Biochemist: A phenylalanine sits on a strand in the site we want to cover, on a bacterial DUF1642 domain-containing protein.

The target sequence is: MDNLVAVNKIDSLVEEKVELLINNQKVVAFNASPQELEIGEEYKAEIDIFTNDFLEITEQKNEQIKRIEHLNNFSYMLLGELLEDNVLDVGFFITSDLLEDYEHLVGHYISFEVDRLQIYCES

The starting minibinder, 86 residues long, is: GVKIENGELWWIDENGEWQLVPPEDVDEESFDLIERLLNEPNHKASGYRDDKGDLVINIIVWDDKGIPLYVFVIKDGKISLQIHRH

Predicted complex (target, then binder):
């Protein structure tokens, strides 16, 4: 599922490290697009997740929160509603095949940690 | 950047200095795959250290239309291959 993103910053040392603006929130992501992104430009983009370990998904008990929490460098705690078609709504849309085994949690609010967000911008 | 030189894998750090990837973190099958990916015409490769100080090596390969085919990641001596089609 696509998002409308703007590029706010590009790291001077790690060129794949980009800071995006999505719905007025800052999001640090790994740029997996082949083209160079331009600061201040808007893109239609799919946002994926990466983790080296298994996802450790927890259901939100008493709250229905859609938020990302920046932990360090690229890593995030994600809180959101699991939708159909491997989409997580955290206030913007994350699409990942890593969610395919969790169909039983569709319609539930979940939380888990990821090692990074990855962005694929349309050219 | 990432390169292979004299049978060893190297990455360029945040200071622009080439650093050796410890040979014990890369087995022979992984090394052969990395070499093939680095020879793809449409690729990028980079490294960074995570919040624990562990090395993360990335190799992304795209098709001729710019659609990602492979995202190859080495972290903590573990190798993950993410196949992506847009």
């Amino acid at each position: 599922m696509d998002n409308l993103v703007a590029v706010n910053k590009i790291d001077s040392l790690v060129e794949e490290k980009v800071e995006l603006l999505i719905n007025n929130q800052k999001v640090v992501a790994f740029n997996a697009s082949p083209q160079e992104l331009e600061i201040g430009e808007e893109y239609k983009a799919e946002i994926d997740i990466f983790t080296n370990d298994f996802l450790e998904i927890t259901e939100q008990k008493n709250e229905q929160i859609k938020r990302i929490e920046h932990l360090n460098n690229f890593s995030y705690m994600l809180l959101g509603e699991l939708l159909e078609d491997n989409v997580l709504d955290v206030g913007f849309f994350i699409t990942s095949d890593l969610l395919e085994d969790y169909e039983h949690l569709v319609g539930h609010y979940i939380s888990f940690e990821v090692d990074r967000l990855q962005i694929y911008c349309e050219s | 950047g990432v390169k292979i030189e004299n049978g060893e894998l190297w990455w360029i750090d945040e200071n622009g200095e080439w650093q050796l990837v410890p040979p014990e973190d890369v087995d022979e099958e992984s090394f052969d795959l990395i070499e093939r990916l680095l020879n793809e015409p449409n690729h990028k490769a980079s490294g960074y250290r995570d919040d624990k100080g562990d090395l993360v090596i990335n190799i992304i390969v795209w098709d001729d239309k710019g659609i990602p085919l492979y995202v190859f990641v080495i972290k903590d001596g573990k190798i993950s291959l993410q196949i992506h089609r847009h």

What surrounds that ring?

Structural biologist: That is target F30, and the site also includes F50, acidic E16, basic R116 and a loop running from A32 to P34. All structures and binding effects here are computed, with none measured. Each round is compared with the baseline, the best design so far.

Biochemist: What does W62L do to the binder?

Structural biologist: W62, on strand 5, lies against target A32, S33 and P34 and hydrogen-bonds to the A32 backbone. The mutation is computed to be unfavorable. No reliable pose emerges, but leucine lacks the broad ring and its NH, which may matter against this loop.

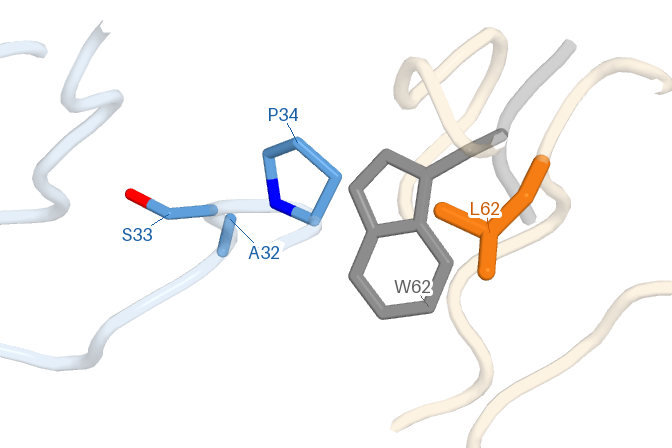
W62L is shown beside target A32, S33 and P34, with the old side chain gray, the new one orange and target residues blue. Dashes in these pictures mark polar contacts in a single prediction; the discussion ignores those that don't recur across predictions.

Biochemist: And N58D, on the same strand?

Structural biologist: N58 touches target F30 and hydrogen-bonds to R116. Predicted affinity is far lower, and the binder cannot be placed with confidence. Aspartate might seem a natural partner for arginine, but burying a charge beside F30 may cost too much.

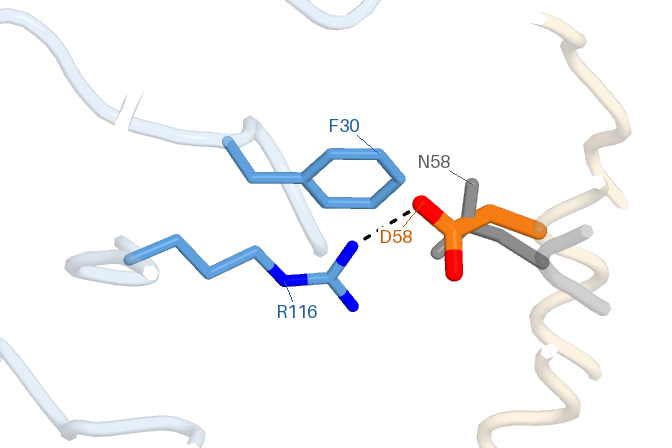
N58D is shown with target F30 and R116.

Biochemist: What about N58F?

Structural biologist: It replaces the same amide between target F30 and R116, and predicted affinity is lower. The ring touches both, but the pose shifts and binder I60 leaves F30. Both substitutions suggest that a neutral hydrogen-bonding group suits this spot.

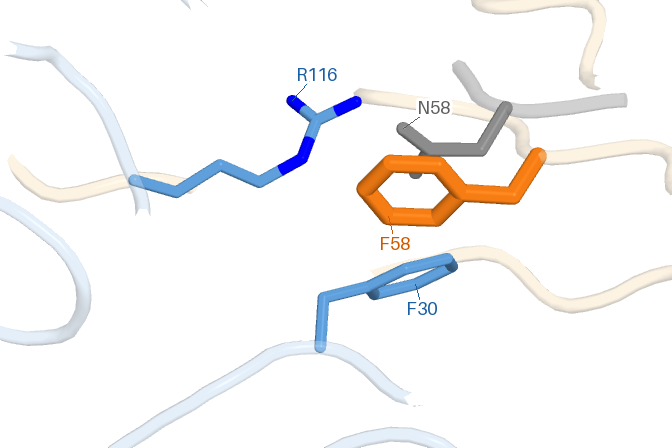
N58F appears alongside target F30 and R116.

Biochemist: How does S46M fare?

Structural biologist: S46, on strand 4, hydrogen-bonds to target E16. The mutation is computed to be strongly favorable and joins the baseline. Methionine reaches target V14, E16 and F30, probably burying nonpolar surface that serine cannot cover. The binder also moves: its K44 trades a salt bridge with target E15 for contact with P34, and its W62 loses the bond to target A32.

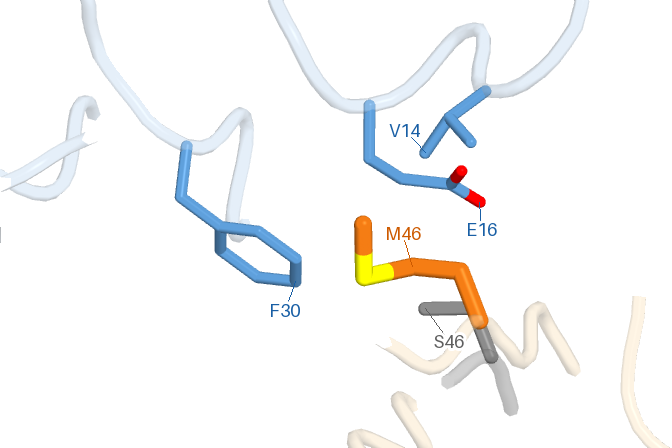
S46M is drawn with target V14, E16 and F30.

Biochemist: What happens with V71I?

Structural biologist: V71, on strand 6, rests against target F50. Predicted affinity is much lower. Isoleucine meets target Y120 instead, in a shifted pose where binder M46 loses target V14 and binder K44 loses target P34. That rearrangement may explain the cost.

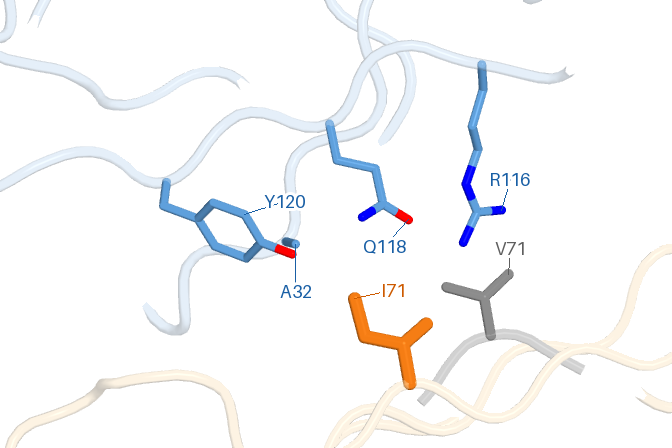
V71I is shown near target A32, R116, Q118 and Y120, with the old binder laid onto the new pose.

Biochemist: And F31W, in the binder's first helix?

Structural biologist: F31 has no consistent contact with the target. Predicted affinity is essentially unchanged, so the baseline stays. Tryptophan finds no partner either, presumably because the position lies outside the interface.

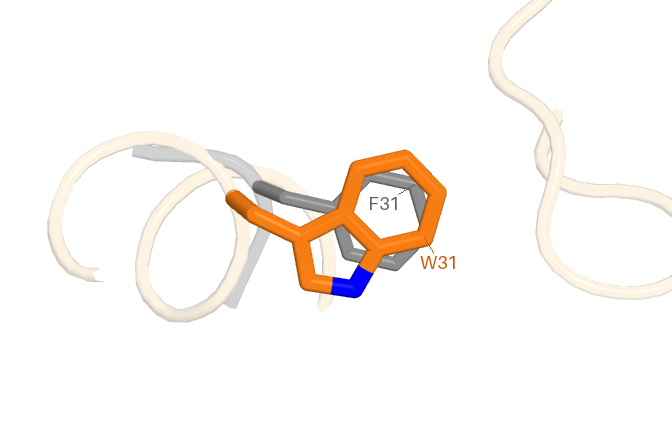
F31W is shown with no target residue near enough to draw.

Biochemist: What does E14S do?

Structural biologist: Binder E14, in a loop, only grazes target L13 in this baseline. The mutation is computed to be neutral and is not kept. Serine's contact is just as marginal, so little seems to depend on it.

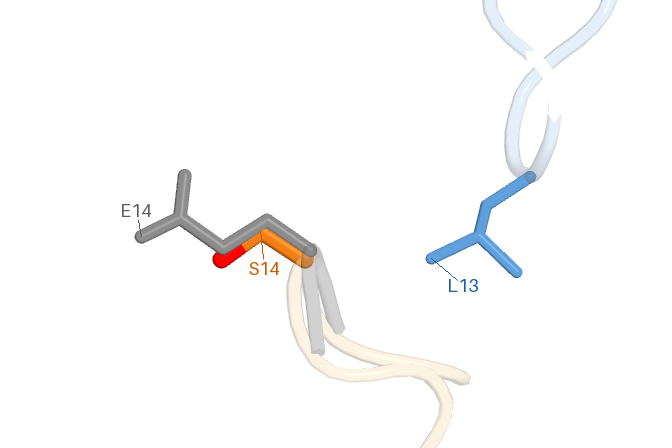
E14S appears next to target L13.

Biochemist: How about I60Y?

Structural biologist: I60, on strand 5, sits against target F30 and A32. With tyrosine, predicted affinity is lower. It keeps those contacts, reaches target E16 and hydrogen-bonds to the N31 backbone. However, binder K44 lets go of target P34 while pairing with E16, which may outweigh the additions.

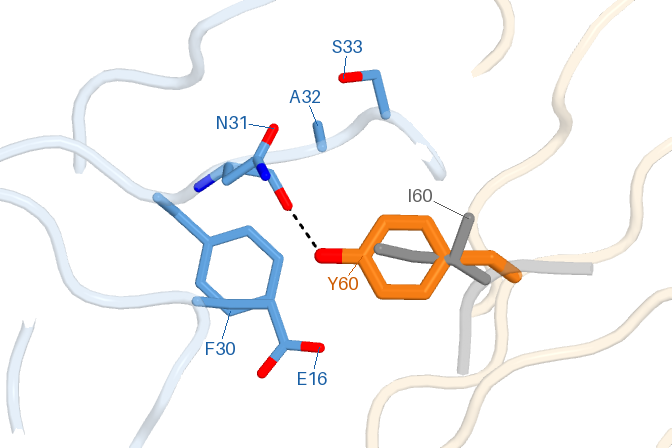
I60Y is shown among target E16, F30, N31, A32 and S33.

Biochemist: Back at binder position 62, what about W62F?

Structural biologist: W62 now leans on target P34. The mutation is computed to be strongly unfavorable, with no trustworthy pose. Taken with leucine, this suggests that being hydrophobic or aromatic is not enough and that the full indole matters.

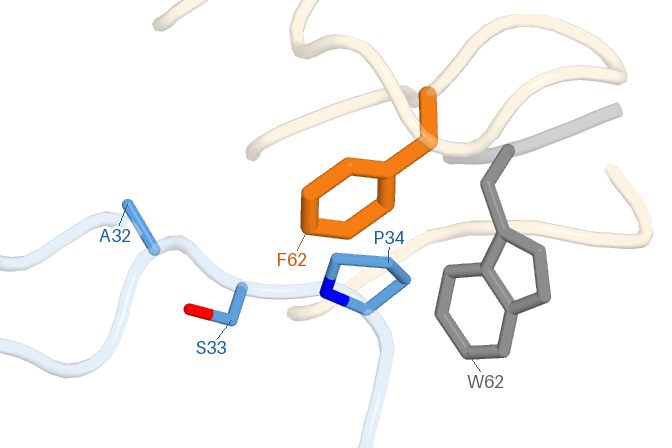
W62F is drawn beside target A32, S33 and P34.

Biochemist: What comes of G47A?

Structural biologist: G47, on strand 4, makes no lasting target contact. Predicted affinity is higher, and the baseline becomes S46M/G47A. Alanine has no steady contact either, although binder K44 gains a salt bridge to target E16. Replacing a flexible glycine may stiffen the strand carrying K44 and M46, but the contacts cannot establish that.

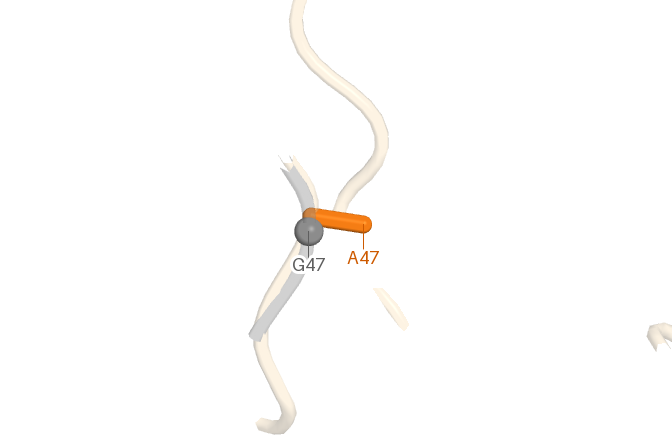
G47A is shown without target residues, as none lies close enough.

Biochemist: And V71I on this baseline?

Structural biologist: V71 again starts against target F50. This time predicted affinity is about the same, and valine stays. Isoleucine holds on to F50, while binder H84 gains a hydrogen bond to target Q118 and binder K44 loses its salt bridge. The effect of the extra carbon apparently depends on the background, though neither round favors it.

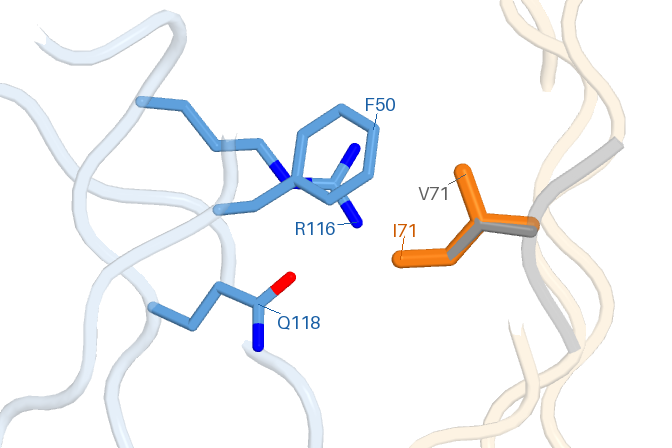
V71I appears with target F50, R116 and Q118.

Biochemist: What does H84Y do?

Structural biologist: H84, on strand 7, also contacts target F50. Predicted affinity is far lower. Tyrosine hydrogen-bonds to target Q118 instead, and the pose changes, separating binder K44 from target P34 and breaking the bond from binder Y48 to target R116. The larger ring may not fit where histidine sits.

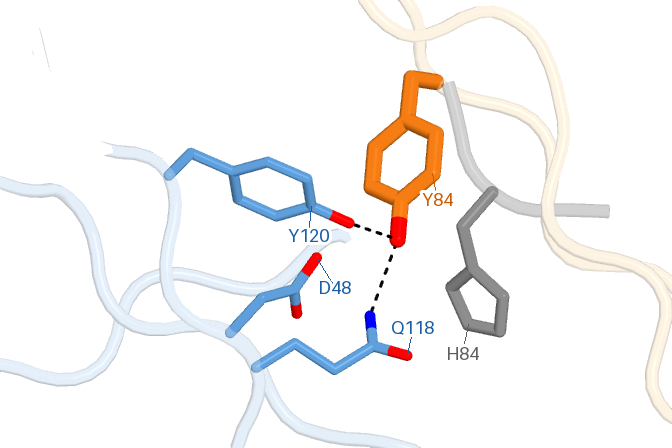
H84Y is shown near target D48, Q118 and Y120, with the old binder laid onto the new pose.

Biochemist: How does A45F turn out?

Structural biologist: A45, on strand 4, just brushes target E15. The mutation is computed to be highly unfavorable. Phenylalanine gains no stable contact, and neighboring M46 loses target V14. The bulk may disturb the strand, though the contacts hardly explain so large an effect.

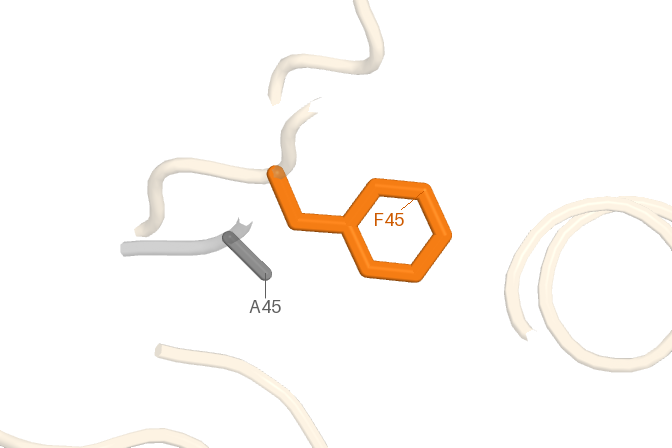
A45F is drawn with no target residue in range.

Biochemist: And I60Q?

Structural biologist: This removes the isoleucine from target F30 and A32, and is computed to be unfavorable. Glutamine hydrogen-bonds to the backbone of target A32 and S33 but leaves F30, and binder K44 packs less against target P34. As with tyrosine, new hydrogen bonds do not seem to replace a compact nonpolar fit.

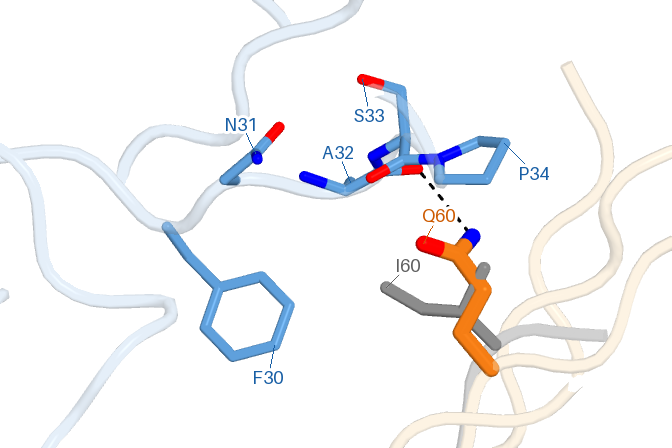
I60Q is shown along target F30 through P34.

Biochemist: What about K44T?

Structural biologist: K44, on strand 4, lies against target E16 and P34, forms a salt bridge with E16 and hydrogen-bonds to the S33 and P34 backbone. Threonine gives much lower predicted affinity and leaves the pose uncertain. Short and uncharged, it probably cannot span those partners.

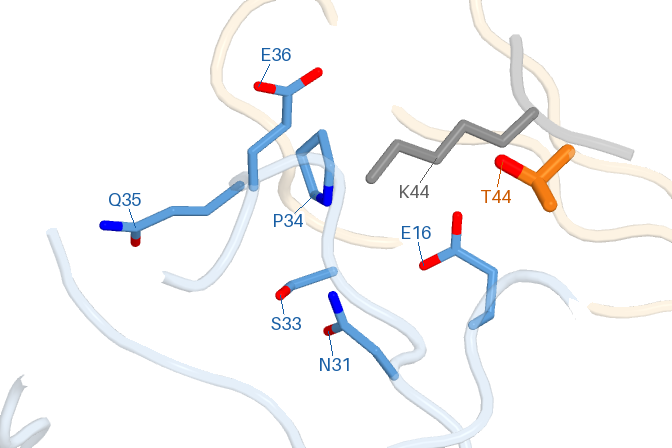
K44T is shown near target E16, S33 and P34, with the variant laid onto the baseline pose.

Biochemist: How does H84M compare with the baseline?

Structural biologist: It replaces the histidine on target F50, and predicted affinity is far lower. Methionine goes to target Y120 as the binder shifts, and the same links to target P34 and R116 vanish as with tyrosine. Histidine's small polar ring may help hold the overall orientation.

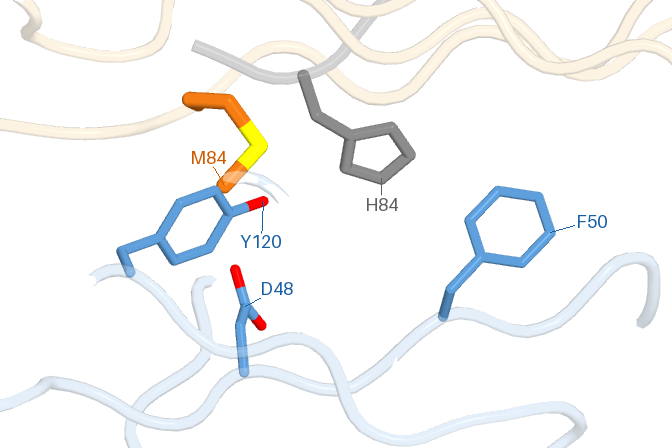
H84M appears with target D48, F50 and Y120.

Biochemist: What happens with K75F?

Structural biologist: K75, on strand 6, forms a salt bridge with target D53. The mutation is computed to be strongly unfavorable, and no dependable pose results. A likely reason is that phenylalanine removes the charge pairing and puts a nonpolar ring beside a polar loop.

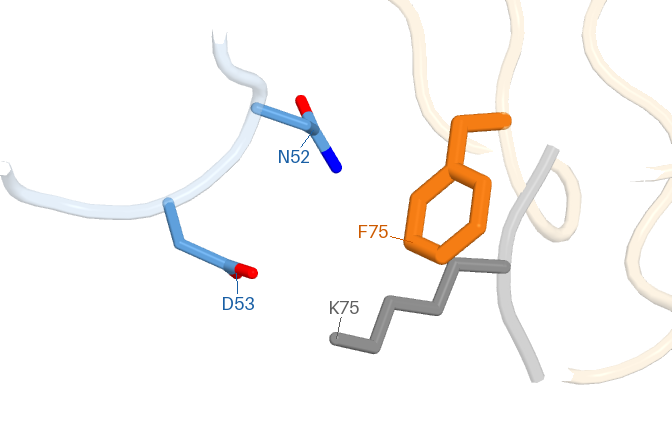
K75F is shown near target N52 and D53, with the variant laid onto the baseline pose.

Biochemist: Which design is best overall?

Structural biologist: S46M/G47A, with far higher predicted affinity than the start and a confidently modelled interface.

Its sequence is: GVKIENGELWWIDENGEWQLVPPEDVDEESFDLIERLLNEPNHKAMAYRDDKGDLVINIIVWDDKGIPLYVFVIKDGKISLQIHRH

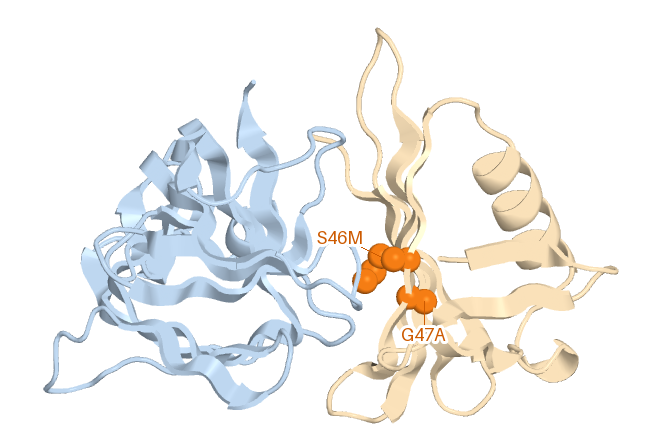
The final complex shows the target in pale blue and the binder in pale orange, with M46 and A47 as orange spheres.

Biochemist: So what does this target want from a binder?

Structural biologist: The predictions favor strands that cover target F30 with nonpolar side chains: methionine at binder position 46, which also reaches target V14, and compact isoleucine at 60. Beside them, they favor neutral asparagine at 58 for target R116 and tryptophan at 62 for target P34. Alanine is preferred to glycine at 47, perhaps for a steadier strand.

They also favor lysines facing the acidic loops, with binder K44 linking target E16 to the backbone at S33 and P34, and binder K75 meeting target D53. Against target F50, they favor histidine at 84, and valine is the safer choice at 71.

The changes to avoid, on these predictions, are an acid or a phenyl ring at 58, a smaller side chain at 62, bulk at 45 and the loss of either lysine. A new hydrogen bond is not enough by itself: those gained by mutating 60 and 84 come with lost contacts elsewhere and lower predicted affinity.